# Side-chain swaps in a nanobody against a terminase small subunit

The target was a terminase small subunit, or possibly one domain of it, from a marine sediment metagenome.

Target sequence: MSELDYERDIIIDESALDLEFLEQARLFMQYSRNEHSTRRDMDYAKTKLDLVKAKLDKEIRAHPEAFDVARISEGAIMNNILLQPEFEAANKTFIEATYESGVARAAVWAFDQRKTALENLVRLHGQQYFAGPRVPRDLSEVRQQRQEHSNQKVGRGMKRNKAGGDD

Starting nanobody, numbered sequentially rather than by an antibody scheme: QVQLQESGGGLVQPGGSLRLSCIASGRTDDLFWMGWFRQVPGKERTFVSGIFWNSGSTYYVNSVKGRFTISRDRAKNTVYLQMNSLKPEDTAVYYCAADVRGSAGYYWGQGTQVTVSS

The predicted pose of the binder on its target:
């Protein structure tokens, strides 16, 4: 799970479009599985947060003196819940799980865009070939020159070393 | 039922380092999350760091970012907290915590004392 690196995986090597197409379905499935896993984690974190709130609510109503609540009111109970370490843990975990789910969803959408880019790159090569006597440009060479001038891209996707997949 | 055992606390000078460990035992199949809290005498227990058990994603309270690193070894059911550049305000009892799917509460360890003083 933590071995995924979408910044590397999204890059297309246009000199090897056949290999990039062969990888597309596998990559899309990998990121789709990861997105579903992060959504499940978000759902668990939300359920846990709700259960923690309900547990604390019940405990405070049963023993208000143990929580320094002189008078039971909905406001006093909620203010007390917010101070409990179990609530802090559950709330922070839900926030982080929500963030991870959002990132994972964005990654799946990016791979849907990658498919469209691959399809259009194949069409560009095909149209230049069938468009007449013009010699098509070598897009790999042009792209390489642009990368050298712009110096905006990190290296091509290779496997990363250890650690989590979201390097 | 999950049991948590912390180790690695002690006395250290400011700027020093300690590594805390916490091993989980019992019904650990549904571990969702583990993390660390700390408590100064007379104050509430507060969050320090957490890690999602399967993904390995980590997060920290702002006061320890860049100094503390949480990690886990799933094969050993162990979470670690590497504490570097320790300050006197880091002095506290550190508690390991675990969240198991389906449980309404958290499991807690007994705590380990960390003291940072010259």
């Amino acid at each position: 799970m933590s071995e995924l690196d979408y910044e590397r995986d999204i890059i297309i090597d246009e000199s090897a479009l056949d290999l990039e197409f062969l990888e597309q379905a596998r990559l899309f499935m990998q990121y789709s599985r990861n997105e579903h896993s992060t959504r499940r984690d978000m759902d668990y974190a939300k359920t846990k947060l709700d259960l923690v709130k309900a547990k604390l609510d019940k405990e405070i109503r049963a023993h208000p003196e143990a929580f320094d609540v002189a008078r039971i009111s909905e406001g006093a109970i909620m203010n007390n819940i917010l101070l409990q370490p179990e609530f802090e843990a559950a709330n922070k975990t839900f926030i982080e799980a929500t963030y991870e789910s959002g990132v994972a969803r964005a990654a799946v959408w990016a791979f849907d865009q990658r498919k469209t880019a691959l399809e259009n790159l194949v069409r560009l090569h095909g149209q230049q070939y069938f468009a007449g006597p013009r010699v098509p440009r070598d897009l790999s060479e042009v792209r390489q020159q642009r990368q050298e001038h712009s110096n905006q891209k990190v290296g091509r996707g290779m496997k990363r070393n250890k650690a989590g997949g979201d390097d | 039922q999950v049991q948590l055992q912390e180790s690695g606390g002690g006395l250290v000078q400011p700027g020093g380092s300690l590594r805390l460990s916490c091993i989980a035992s019992g019904r650990t199949d549904d571990l969702f999350w583990m993390g660390w809290f700390r408590q100064v005498p007379g104050k509430e227990r507060t969050f320090v760091s957490g890690i999602f058990w399967n993904s390995g994603s980590t997060y920290y309270v702002n006061s320890v970012k860049g100094r503390f690193t949480i990690s886990r070894d799933r094969a050993k059911n162990t979470v670690y907290l590497q504490m570097n550049s320790l300050k006197p305000e880091d002095t506290a009892v550190y508690y390991c915590a675990a969240d198991v799917r389906g449980s309404a509460g958290y499991y807690w360890g007994q705590g380990t004392q960390v003291t940072v003083s010259s």

All structures and effects on binding described here were inferred by computation, and none was observed experimentally.

## The CDR2 aromatics and their neighbours

The first candidate carried the binder swaps Phe52Tyr/Ser57Phe/Arg101His. In the starting design, Phe52 lay against target Thr93, Glu96 and Ala97, Ser57 touched target Glu100, and Arg101 formed a salt bridge with target Asp41 while resting on Tyr44. The combination was predicted to be severely damaging and gave no reliable pose. Loss of the salt bridge or crowding in CDR2 may have been responsible.

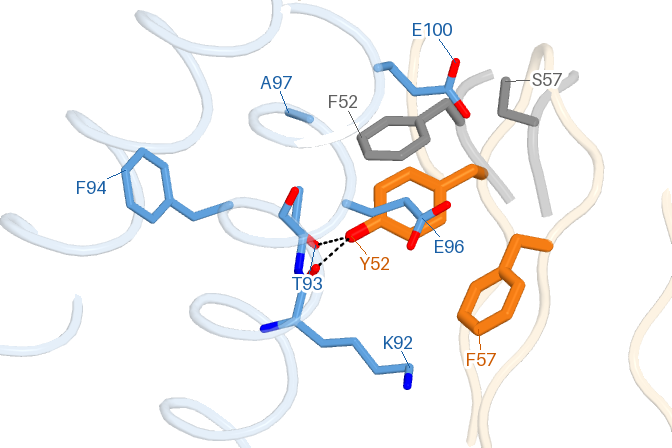
Phe52Tyr/Ser57Phe near target Thr93, Glu96, Ala97 and Glu100, with old side chains in gray, new ones in orange and target residues in blue. Only one of the repeated predictions is pictured each time, with dashes for its possible hydrogen bonds; the description keeps to bonds found in a majority of the models.

Phe52Thr/Tyr59Trp/Ala104Tyr again replaced Phe52. Binder Tyr59 had leaned on target Lys92 and Glu96 and hydrogen-bonded to Thr93, whereas binder Ala104 only grazed target Lys48, Leu51, Val52 and Lys55. This candidate was also predicted to be highly damaging relative to the start. Its placement was uncertain, but shrinking one aromatic residue and enlarging another could have spoiled their fit along the target helix.

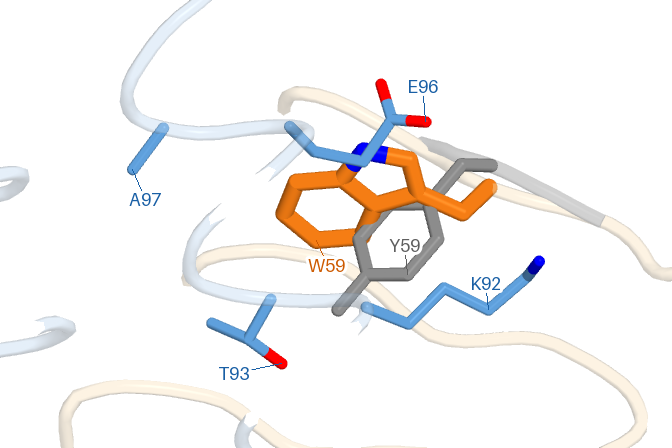
Tyr59Trp laid onto the starting pose, beside target Lys92, Thr93, Glu96 and Ala97.

In Phe32Lys/Ala104Tyr, the same alanine swap accompanied a change in CDR1, where Phe32 covered target Asp41, Tyr44 and Ala45. The prediction was one of severe damage, and the starting design remained the current lead. No dependable complex emerged. Lysine might substitute poorly for a flat hydrophobic ring, although the bulky tyrosine could equally have been at fault.

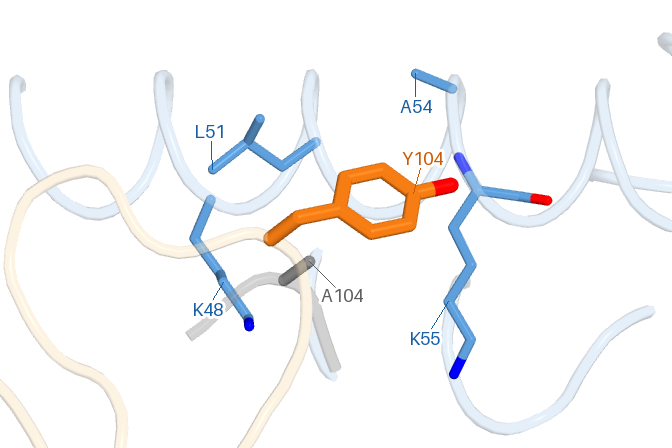
Ala104Tyr beside target Lys48, Leu51, Ala54 and Lys55.

## CDR3 around target Lys48

Asp99Gln/Val100Ile altered two binder residues near target Lys48, with which Asp99 formed a salt bridge and Val100 made only glancing contact. The pair was predicted to be probably damaging. No trustworthy pose was obtained, but neutral glutamine cannot preserve a charge pair, which offered a plausible explanation.

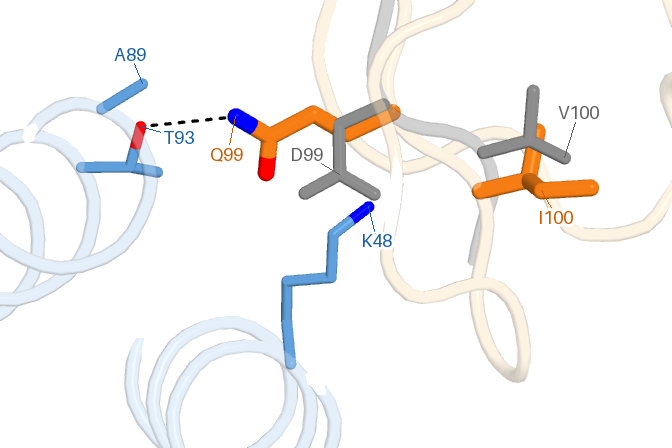
Asp99Gln/Val100Ile with target Lys48, Ala89 and Thr93.

Further along the loop, Ala104Pro/Gly105Arg replaced the lightly engaged alanine and a glycine whose backbone hydrogen-bonded to target Lys48. These swaps were predicted to be tolerated, with no net change, and were not kept. Proline still only brushed the target, arginine retained the backbone bond, and binder Tyr106 lost its backbone bond to target Glu86. A contact made through the main chain could explain why position 105 accepted so different a side chain.

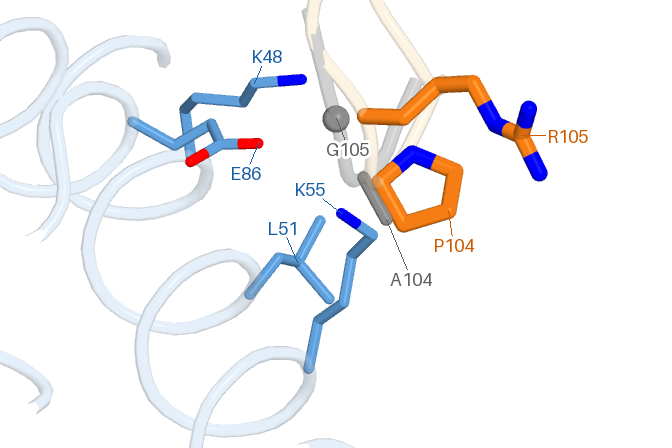
Ala104Pro/Gly105Arg near target Lys48, Leu51, Lys55 and Glu86.

## CDR2 and the acidic surface

Ser57Arg/Gly105Arg combined that glycine swap with replacement of the serine touching target Glu100. The predicted effect was neutral, so the current lead stood. Binder Arg57 formed a salt bridge with that glutamate, Arg105 kept its backbone bond, and binder Arg101 and Gly102 gained backbone bonds to target Tyr44. The added contacts did not explain the lack of benefit.

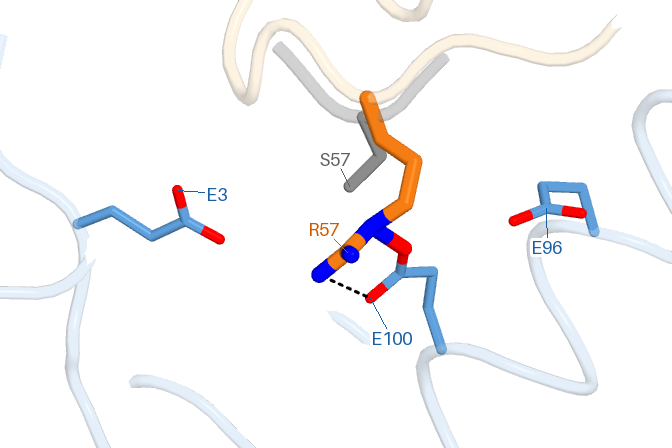
Ser57Arg with target Glu3, Glu96 and Glu100.

Phe52Thr/Ser55His removed the ring lying on target Thr93, Glu96 and Ala97 and changed a serine that had no lasting target contact. This candidate was predicted to be damaging and could not be placed with confidence. Because Ser55 had little to lose, the missing ring seemed the likelier cause, though an unfavorable histidine was not excluded.

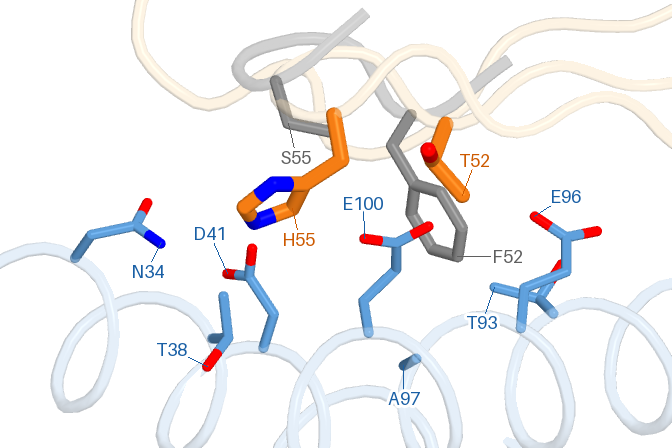
Phe52Thr/Ser55His among target Thr38, Asp41, Thr93, Glu96, Ala97 and Glu100.

Two other binder aromatics were exchanged in Trp33Asp/Tyr59Ala. Trp33, in CDR1, scarcely reached target Thr93, while Tyr59 hydrogen-bonded to it and lay across target Lys92 and Glu96. Severe damage was predicted, with no settled pose. Alanine could supply neither the tyrosine's surface nor its hydroxyl, and a charge in place of tryptophan may have disturbed the nanobody's own packing.

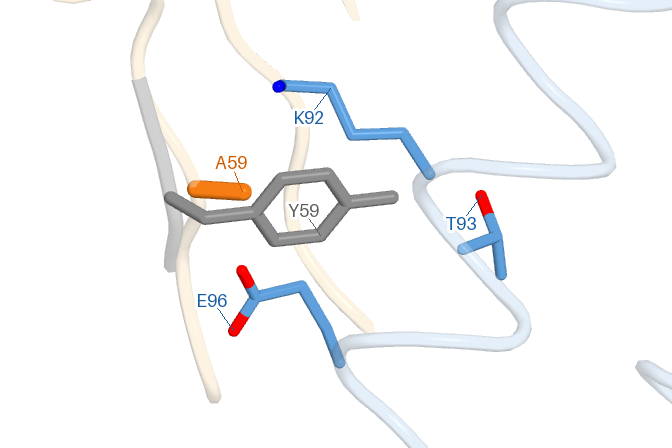
Tyr59Ala superimposed on the starting pose, with target Lys92, Thr93 and Glu96.

Ser55Arg/Ser103Asp replaced the unengaged CDR2 serine and a CDR3 serine whose backbone bonded to target Lys48. The pair was predicted to be strongly advantageous and became the current lead. Arg55 reached target Thr38 and formed salt bridges with both Asp41 and Glu100, while binder Asp103 kept the existing backbone bond. Binder Ser57 also gained a hydrogen bond to target Glu100, and binder Ala104 settled against target Leu51. A long cation linking two acidic residues probably supplied much of the gain, although neither swap was tested alone.

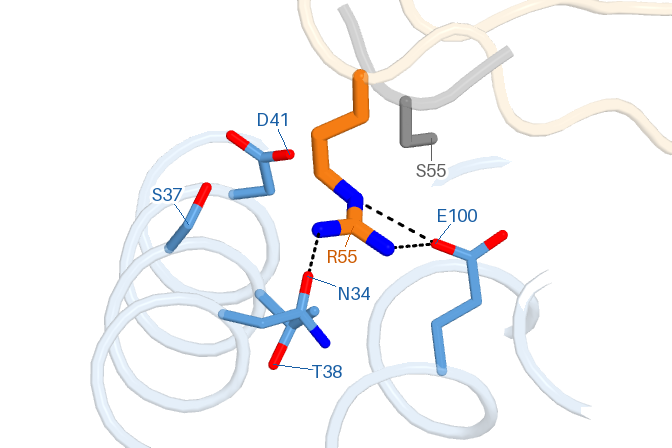
Ser55Arg with target Asn34, Ser37, Thr38, Asp41 and Glu100.

Built on this new lead, Phe32Val/Phe52Met/Ser57Arg exchanged the ring over target Tyr44 and Ala45, the ring over target Thr93 and Ala97, and the serine now bonded to target Glu100. It was predicted to be very damaging, and its binding mode was unresolved. Since Ser57Arg had been tolerated earlier, suspicion fell on the lost phenylalanines, though Arg57 might now also have competed with binder Arg55.

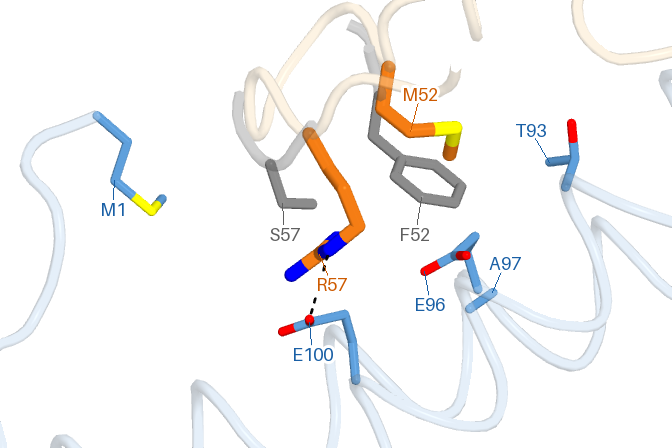
Phe52Met/Ser57Arg beside target Thr93, Glu96, Ala97 and Glu100.

## The end of CDR3 together with CDR2

Phe52Asn/Ala104Pro/Tyr106Phe changed the same CDR2 ring, the alanine now resting on target Leu51 and Lys55, and a CDR3 tyrosine. That tyrosine sat among target Lys48, Glu86, Ala89 and Ala90 and hydrogen-bonded to the backbone of the last. The candidate was predicted to be damaging. Asn52 only skimmed target Asp41, and Pro104 held no stable contact, while Phe106 preserved the packing but not the hydroxyl bond. Although binder Phe32 gained contact with target Thr93, the surface lost at positions 52 and 104 probably outweighed it.

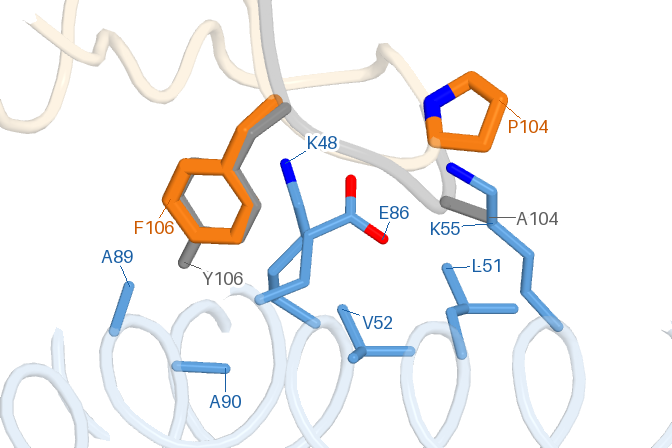
Ala104Pro/Tyr106Phe among target Lys48, Leu51, Lys55, Glu86, Ala89 and Ala90.

Arg55Gly/Tyr106Phe paired that tyrosine swap with removal of the arginine bridging target Asp41 and Glu100. Here the predicted damage was large. Gly55 made no persistent contact, whereas Phe106 stayed in place and also touched target Val52. Binder Phe32 and Ser57 gained some packing, but binder Ala104 left target Leu51. The two missing salt bridges were the most plausible cause.

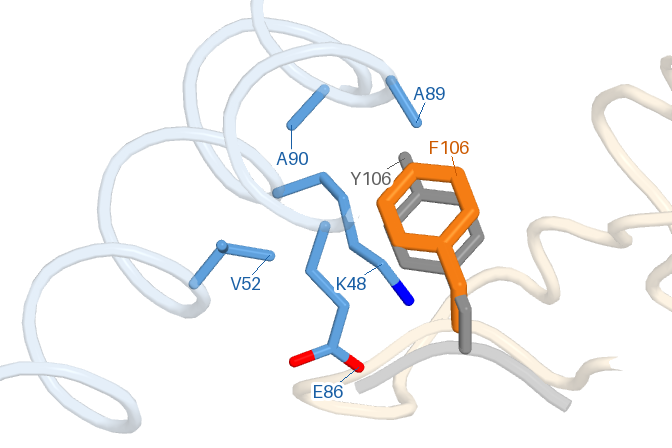
Tyr106Phe with target Lys48, Val52, Glu86, Ala89 and Ala90.

In Phe52Tyr/Arg55Tyr/Tyr106Phe, a hydroxyl was added to the ring facing target Ala97, another was removed from the ring bonded to target Ala90, and the bridging arginine became aromatic. This set was predicted to be severely damaging and yielded no credible pose. Tyrosine lacks the positive charge that suited the two target carboxylates, which may account for part of the loss.

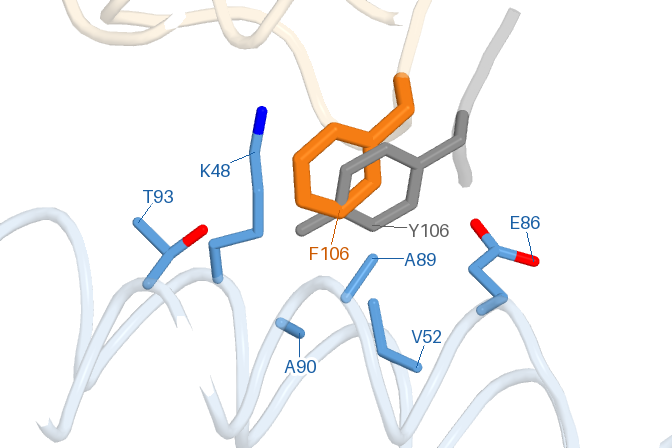
Tyr106Phe near target Lys48, Glu86, Ala89, Ala90 and Thr93.

## CDR3 and the adjoining loops

Phe32Leu/Val100Asp/Gly105His altered the ring on target Asp41, Tyr44 and Ala45, along with the valine grazing target Lys48 and the glycine bonded to it. A heavily damaging effect was predicted. Without a reliable pose, reduced packing by leucine could not be distinguished from a cost of the two polar CDR3 side chains.

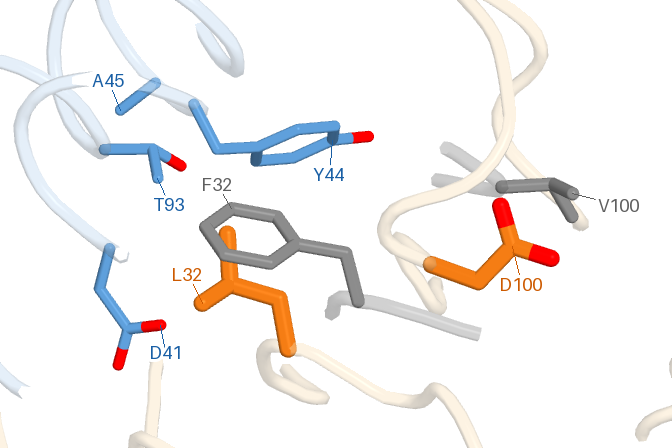
Phe32Leu/Val100Asp beside target Asp41, Tyr44, Ala45 and Thr93.

Ala104Ile/Gly105Asp/Tyr106Ile replaced three consecutive binder residues: the alanine on target Leu51 and Lys55, the glycine bonded to target Lys48, and the tyrosine spanning target Lys48, Glu86, Ala89 and Ala90. The candidate was predicted to be advantageous, and all three swaps entered the current lead. Ile104 kept the alanine's partners and added a backbone bond to target Lys48. Asp105 retained its backbone bond and formed a salt bridge with target Lys55. Ile106 touched only target Lys48 and Glu86 and lost the tyrosine's hydrogen bonds, but binder Trp33 now lay on target Ala89 and bonded to target Thr93, which binder Phe32 also reached. The new charge pair and closer CDR1 contact may together have outweighed the loss of the ring.

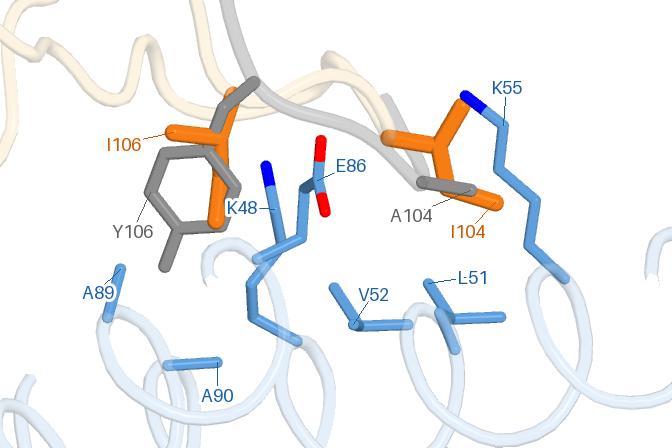
Ala104Ile/Tyr106Ile among target Lys48, Leu51, Lys55, Glu86, Ala89 and Ala90.

Arg55Val/Val100His was made from that lead, in which Arg55 still bridged target Asp41 and Glu100 and the Val100 backbone bonded to target Tyr44. The swaps were predicted to be highly damaging. Val55 had no regular partner, and His100 only brushed target Tyr44 and Lys48. Binder Phe52 lost contact with target Glu100 and binder Asp99 lost a bond to target Tyr44, although binder Ser57 and Arg101 gained contacts with those respective residues. As with glycine, a short, uncharged residue at position 55 seemed unable to replace arginine.

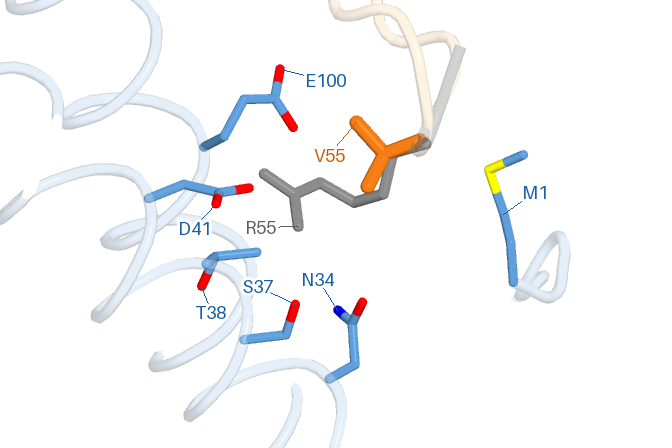
Arg55Val with target Asn34, Ser37, Thr38, Asp41 and Glu100.

Ser57Asp/Ile104Leu/Asp105Ala changed the serine bonded to target Glu100, the isoleucine on target Leu51 and Lys55, and the aspartate paired with that lysine. Severe damage was predicted, and the current lead was retained. The complex could not be modelled with confidence, but repulsion between binder Asp57 and target Glu100 and loss of the salt bridge were both reasonable explanations.

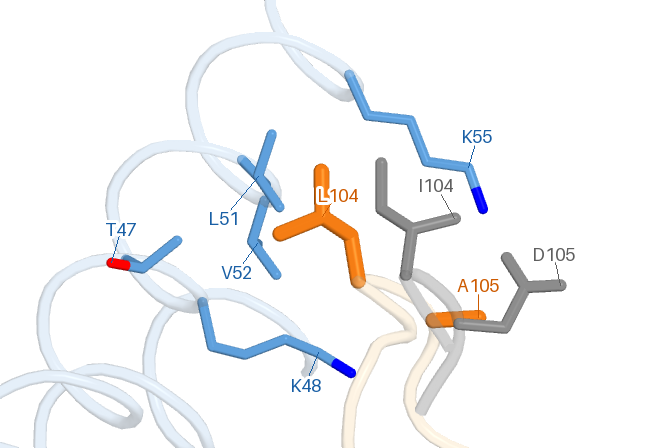
Ile104Leu/Asp105Ala laid onto the current lead's pose, near target Lys48, Leu51, Val52 and Lys55.

## The interface as a whole

The best design carried Ser55Arg/Ser103Asp/Ala104Ile/Gly105Asp/Tyr106Ile. Together these swaps were predicted to be strongly advantageous over the start, with moderate confidence in the modelled interface.

Final sequence: QVQLQESGGGLVQPGGSLRLSCIASGRTDDLFWMGWFRQVPGKERTFVSGIFWNRGSTYYVNSVKGRFTISRDRAKNTVYLQMNSLKPEDTAVYYCAADVRGDIDIYWGQGTQVTVSS

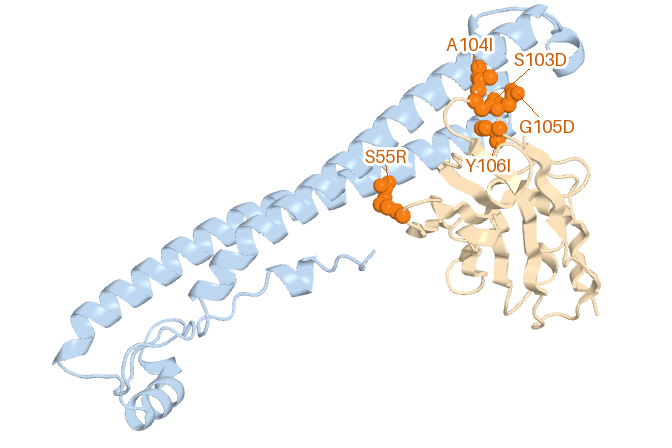
The whole final complex, with the target in pale blue, the binder in pale orange and side chains that differ from the start as orange spheres.

Against this helical surface, the predictions favored aromatic packing flanked by complementary charges. The best-supported charge was binder Arg55, between target Asp41 and Glu100. Binder Arg101 also paired with target Asp41, while binder Asp99 and Asp105 met target Lys48 and Lys55. Binder Phe32, Trp33, Phe52 and Tyr59 gathered around target Thr93, and framework residues Phe37, Arg45, Phe47 and Trp108, which were never varied, covered the target from Pro85 to Lys92. In CDR3, the favored arrangement had the backbone of residues 103 to 105 bonding to target Lys48, with isoleucines at 104 and 106 providing hydrophobic contact.

The predictions disfavored uncharged residues in place of Arg55 and every candidate that replaced Phe32, Trp33, Phe52 or Tyr59 or removed a CDR3 salt bridge. Tyrosine at 104 and aspartate at 57 appeared only in damaging combinations, and extra arginines at 57 and 105 brought no predicted benefit. Because every candidate combined swaps, these preferences for individual positions remained inferences.